# Minibinder designs against a DUF6455 domain-containing protein from Paracoccaceae

Target sequence: MGLLTRLNHHTDLITRMASTVNADFTTAMVDRRMSGQELRNAVFACVGCEGGARCPDWLEAHSAGAEDTPAYCRNRDLLQRLRD

Starting binder sequence: DEYYEFLLEVGEKYGPKAFILAVVLIEMIKDEAERKGASPEKQREIFEKAKKKFKEIMEKMKEENN

All structures and effects described here were computed predictions, and none was confirmed by experiment.

1. The first design put arginine in place of both Phe19 and Leu21, glutamate in place of Leu25 and aspartate in place of Glu27. Predicted affinity was far lower than for the starting binder, which was kept. Originally, Phe19 lay against target Thr26 and Met29, Leu21 against target Leu4 and Leu7, Leu25 against target Leu4, and Glu27 against target Gly36 and Arg40. The mutant could not be placed reliably, probably because charged side chains now faced largely nonpolar surface.

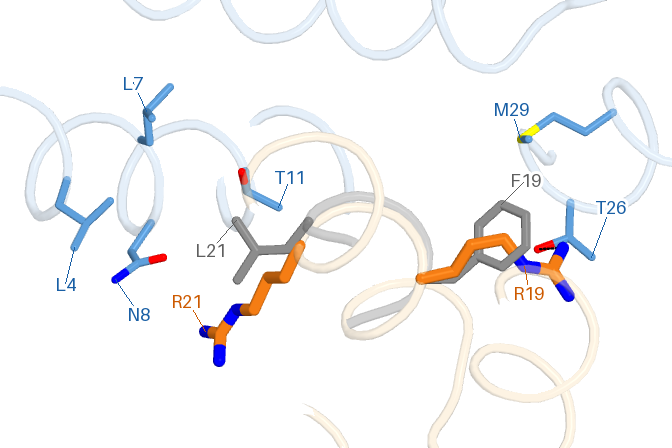
Arginine in place of binder Phe19 and Leu21, with old side chains gray, new ones orange, and target residues, including Leu4, Leu7, Thr26 and Met29, blue. These views use one predicted model apiece and draw its polar contacts as dashes; some don't hold up in repeat predictions, and the text doesn't count them.

2. With glutamine in place of Tyr3, aspartate in place of Pro16 and isoleucine in place of Val24, predicted affinity fell. Asp16 hydrogen-bonded to target Thr26 but sat near target Asp24, where the like charges may have repelled. Ile24 met the same target residues as valine, Leu7, Arg40 and Val43, while binder Val23 and Met28 lost target Met29 and Phe44, respectively. The extra bulk perhaps disturbed neighboring packing.

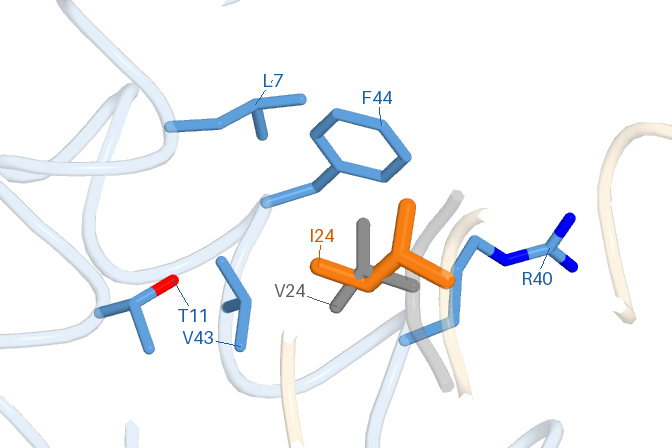
Isoleucine in place of binder Val24, with target Leu7, Arg40, Val43 and Phe44.

3. Threonine in place of Val24, with glutamate in place of both Lys49 and Met61, left predicted affinity about the same, and the starting binder stayed. Thr24, similar in shape to valine, held target Leu7 and Val43 but lost Arg40. Position 49 made no lasting contact, and position 61 only grazed target Asn8. Elsewhere, binder Ile20 gained target Thr15, and binder Ile57 gained target Leu4.

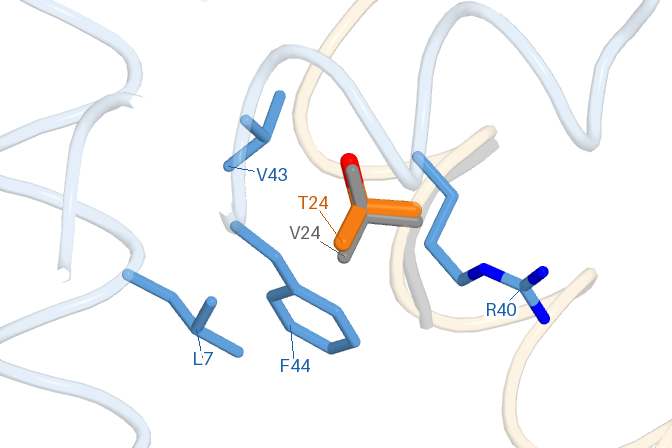
Threonine in place of binder Val24, with target Leu7, Arg40, Val43 and Phe44.

4. Methionine in place of both Tyr4 and Lys51, threonine in place of Val24 and valine in place of Met61 were predicted to be tolerated, without a gain, and were not kept. Tyr4 had rested on target Arg32, whereas Met4 reached the nonpolar Met29 and Val30. Thr24 retained only target Val43, and binder Leu21 lost target Leu7, so gains and losses may have cancelled. Neither Met51 nor Val61 engaged the target.

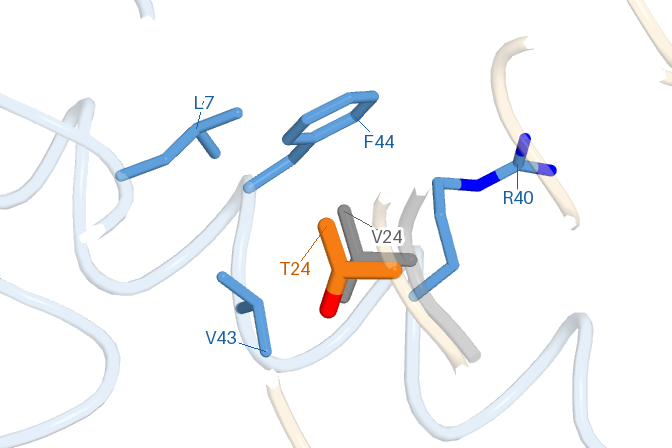
Target Leu7, Arg40, Val43 and Phe44 around threonine in place of binder Val24.

5. The next design had methionine in place of Tyr4, lysine in place of Gly11 and lysine in place of Glu48. Predicted affinity rose, making this the best design so far. Met4 again exchanged target Arg32 for Met29 and Val30. Lys11 packed against and hydrogen-bonded to target Thr26, which glycine had not engaged, while Lys48 stayed off the interface. Binder Lys17 and Ile20 also gained target Thr15. Since design 4 had carried Met4 without benefit, Lys11 was a plausible contributor, though it was not tested alone.

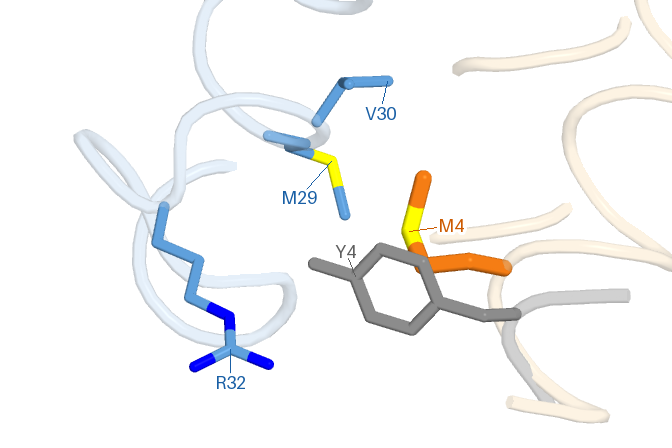
Methionine in place of binder Tyr4, with target Met29, Val30 and Arg32.

6. Alanine in place of binder Leu7, lysine in place of Leu8, leucine in place of Lys11 and arginine in place of Ile57 were disfavored by the calculation relative to design 5. Leu11 still touched target Thr26, but its side chain could not hydrogen-bond. Positions 7 and 8 gave up their light contacts, and binder Met4 lost target Met29 and Val30, suggesting that the first helix had loosened from this patch. Arg57 preserved the contact with target Leu4.

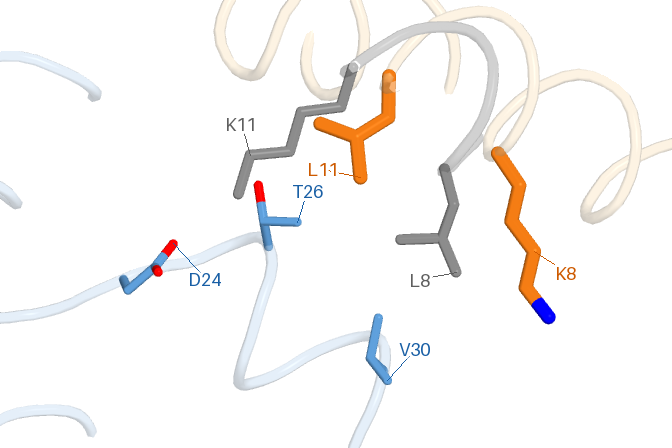
Leucine in place of binder Lys11 and lysine in place of Leu8, with target Asp24, Thr26 and Val30.

7. Arginine in place of Lys13, leucine in place of Ile29 and lysine in place of Glu41 made little difference to predicted affinity and were not retained. None of these positions held the target, before or after. Binder Lys17 traded its salt bridge to target Asp12 and contact with Thr15 for a hydrogen bond to Asn8 and contact with Thr11, which suggested that the bridge was replaceable.

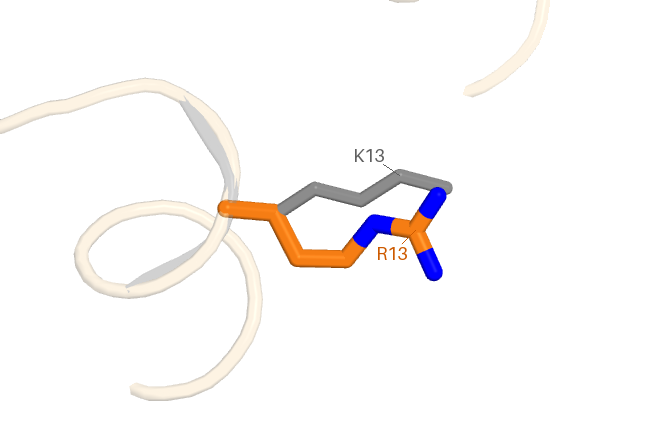
Arginine in place of binder Lys13, with no target residue near enough to draw.

8. With methionine in place of Lys17 and isoleucine in place of both Phe19 and Val24, predicted affinity decreased sharply. No dependable bound arrangement emerged. Methionine could not reproduce the salt bridge from Lys17 to target Asp12, and Ile19 lacked the broad ring that had covered target Thr26 and Met29. Ile24 had also appeared in the disfavored design 2. Hydrophobicity alone seemed insufficient at positions 19 and 24, although the mutations' effects could not be separated.

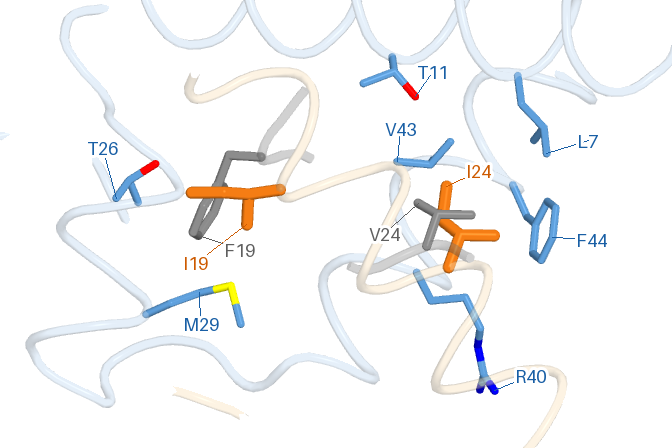
Isoleucine in place of binder Val24 and Phe19, with target Leu7, Thr26, Met29, Arg40 and Val43.

9. Tyrosine in place of Pro16, glutamine in place of Ile20 and leucine in place of Glu27 were predicted to be severely damaging. The binder's position became too uncertain to assign contacts. Ile20 had nestled among target Thr11, Thr15, Phe25 and Leu39, where burying a long polar amide was probably costly. Pro16 had only brushed target Thr15, and tyrosine might have crowded that spot. Glu27 had lain along target Gly36, Gln37 and Arg40, and leucine's effect there remained unknown.

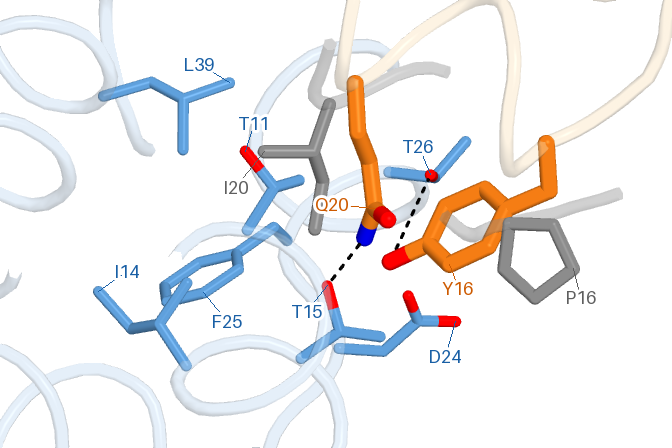
Glutamine in place of binder Ile20 and tyrosine in place of Pro16, with target Thr11, Thr15, Phe25 and Leu39.

10. Arginine in place of Met4, phenylalanine in place of Leu8 and serine in place of Val23 gave a lower predicted affinity. Val23 had fitted against target Met29, Gly36 and Leu39, whereas the smaller, polar serine hardly reached Met29 and Leu39. Arg4 abandoned target Met29 and Val30 and brought positive charge near Arg32, and Phe8 merely skimmed target Val30. Poorer packing and repulsion were both plausible causes.

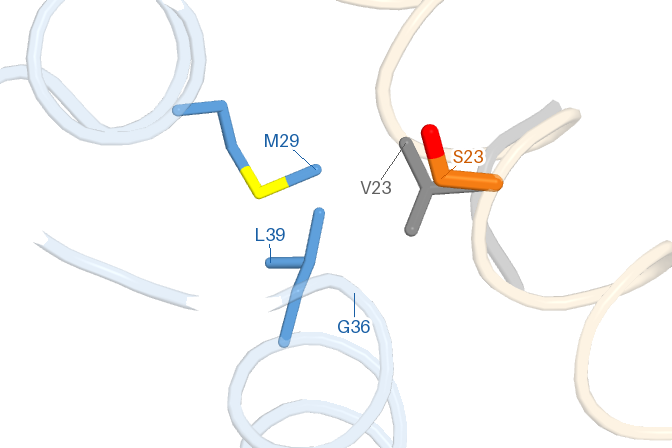
Serine in place of binder Val23, with target Met29, Gly36 and Leu39.

11. This design carried asparagine in place of Asp1, valine in place of Ile20, isoleucine in place of Lys53 and lysine in place of Glu63. Predicted affinity increased over design 5, and all four mutations were carried forward. Of these positions, only 20 contacted the target, keeping Thr11, Phe25 and Leu39 while releasing Thr15. Binder Pro16 picked up target Thr15 and binder Phe19 gained target Phe25, though Met4 lost target Val30. The smaller valine may have let its neighbors settle closer, but the other mutations could have contributed indirectly.

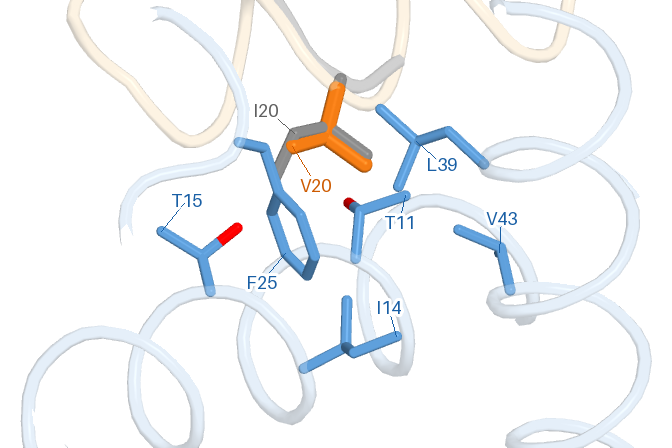
Valine in place of binder Ile20, with target Thr11, Thr15, Phe25 and Leu39.

12. With tyrosine in place of Lys11, isoleucine in place of Leu21, leucine in place of Val23 and aspartate in place of Glu27, predicted affinity fell far below that of design 11. Tyr11 scarcely met target Thr26, and Ile21 shifted from target Leu7 to Asn8 while keeping Thr11. Leu23 retained valine's partners, but binder Met4 lost target Met29 and Phe19 lost target Phe25. Asp27 exchanged packing along target Gly36, Gln37 and Arg40 for a salt bridge to Arg40. Altered side-chain shapes may have spoiled the fit, though the contacts only partly explained so large a drop.

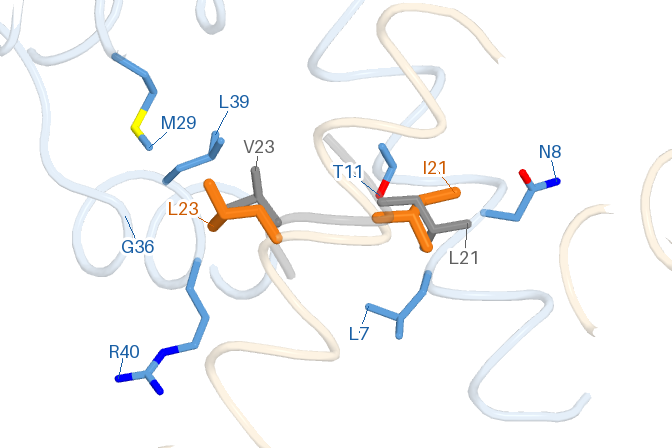
Leucine in place of binder Val23 and isoleucine in place of Leu21, with target Leu7, Asn8, Met29 and Leu39.

13. Methionine in place of Leu8, glutamine in place of Phe19 and glutamate in place of Leu21 were disfavored by the calculation. Gln19 hydrogen-bonded to target Thr26 but forfeited the ring's packing with Phe25, Thr26 and Met29. Glu21 lost target Leu7, and Met8 remained peripheral. Binder Val20, Val23 and Val24 also shed nonpolar contacts. Gains on the first helix, including a salt bridge from Lys11 to target Asp24, apparently could not compensate.

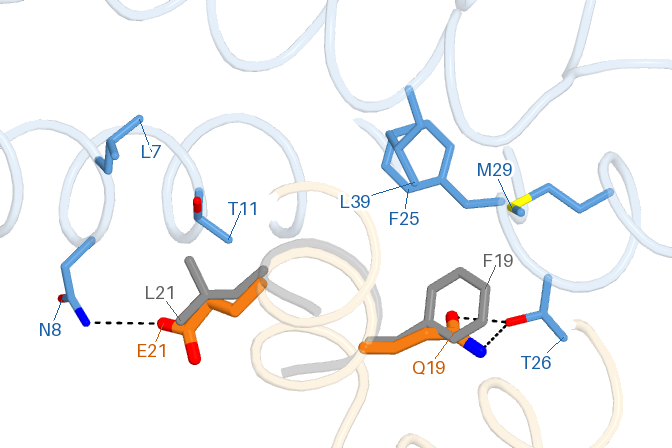
Glutamine in place of binder Phe19 and glutamate in place of Leu21, with target Leu7, Phe25, Thr26 and Met29.

14. Glutamine in place of Lys17, threonine in place of Val20 and tryptophan in place of Met28 left predicted affinity essentially unchanged, so design 11 stood. Gln17 kept contact with target Asp12 and hydrogen-bonded to Asn8 and Thr11. Thr20 lost target Phe25 but held Thr11 and Leu39, and its hydrogen bond to Thr15 perhaps offset the cost of added polarity. Trp28 lay against target Leu3, whereas methionine had met Phe44.

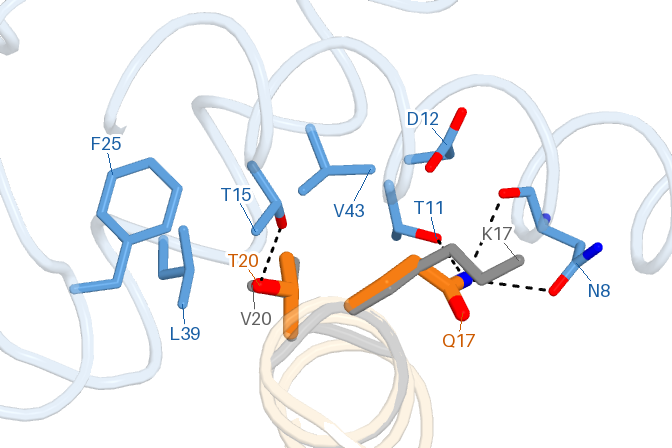
Threonine in place of binder Val20 and glutamine in place of Lys17, with target Asn8, Thr11, Thr15 and Phe25.

15. Alanine in place of Lys11, threonine in place of Val24, glutamate in place of Lys49 and leucine in place of Lys55 were predicted to be tolerated, roughly matching the best design so far without replacing it. Ala11 retained only a faint contact with target Thr26, suggesting that lysine was dispensable here. Thr24 kept target Leu7 and Val43 but lost Arg40 and Phe44. Binder Leu8, Phe19 and Met28 gained target Val30, Leu39 and Arg40, respectively, possibly compensating. Positions 49 and 55 remained outside the interface.

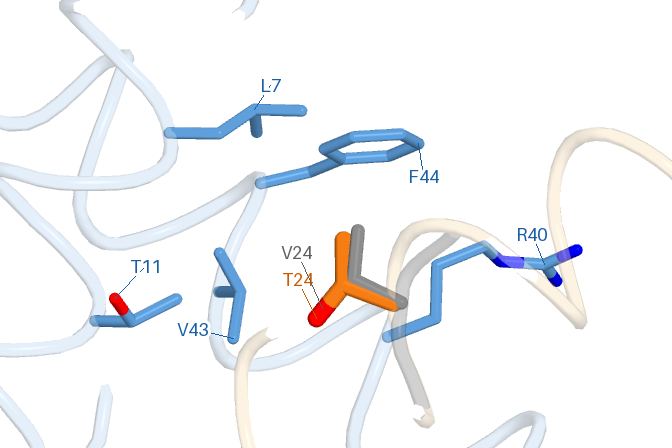
Threonine in place of binder Val24, beside target Leu7, Thr11, Arg40, Val43 and Phe44.

16. With arginine in place of Glu12, valine in place of Glu27 and tyrosine in place of Ala38, predicted affinity was higher than for design 11, and the mutations were kept. Val27 covered target Gly36, Gln37 and Arg40, as glutamate had, while Arg12 and Tyr38 made no persistent contact. Binder Asp31 lost its salt bridge to target Arg40, and Met4 lost target Met29, so the contacts did not explain the gain. Valine may have been easier to bury than a carboxylate, but its effect was not isolated.

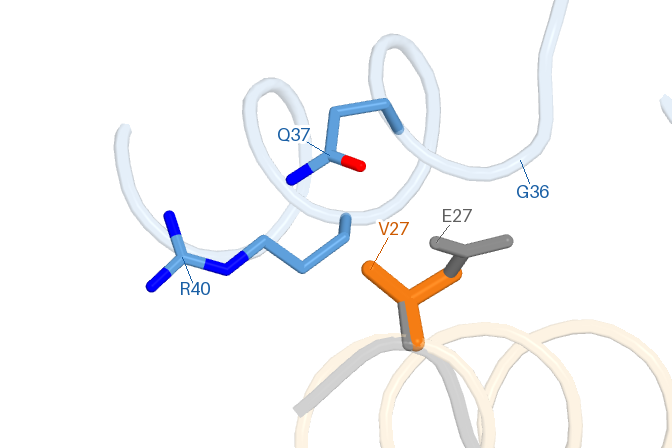
Valine in place of binder Glu27, with target Gly36, Gln37 and Arg40.

Design 16 was the best overall, with a confidently modelled interface and a predicted affinity far higher than at the start. It combined its own mutations with those of designs 5 and 11.

Final binder sequence: NEYMEFLLEVKRKYGPKAFVLAVVLIVMIKDEAERKGYSPEKQREIFKKAKKIFKEIMEKMKKENN

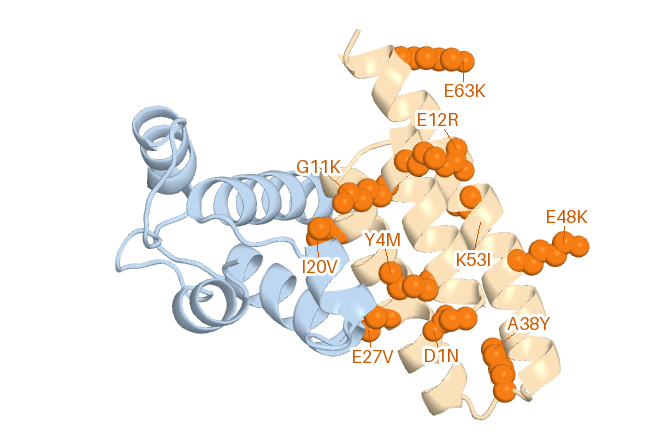
The final complex, with the target pale blue, the binder pale orange, and side chains that differ from the start as orange spheres.

The predictions favored an interface carried by a mostly nonpolar face of the binder's second helix, though mutations always came in groups and each preference was inferred. That face had phenylalanine at 19 against target Phe25, Thr26 and Met29, and leucine at 21 against target Leu7 and Thr11. Compact valines suited position 20 by target Phe25 and Leu39, 23 by Met29 and Leu39, 24 by Leu7 and Val43, and 27 by Gly36, Gln37 and Arg40. Threonine was tolerated at 20 and 24. At the edges, binder Lys11, Lys17 and Met28 met target Thr26, Asp12 and Phe44, with alanine, glutamine and tryptophan as their respective tolerated alternatives.

The calculation disfavored designs that removed the ring at 19, put charge at 21, lengthened the side chain at 23 or 24, or carried glutamine at 20, serine at 23, or aspartate or leucine at 27. It also disfavored those placing like charges beside target Asp24 or Arg32. Close nonpolar fit appeared to matter more to predicted affinity than any single salt bridge.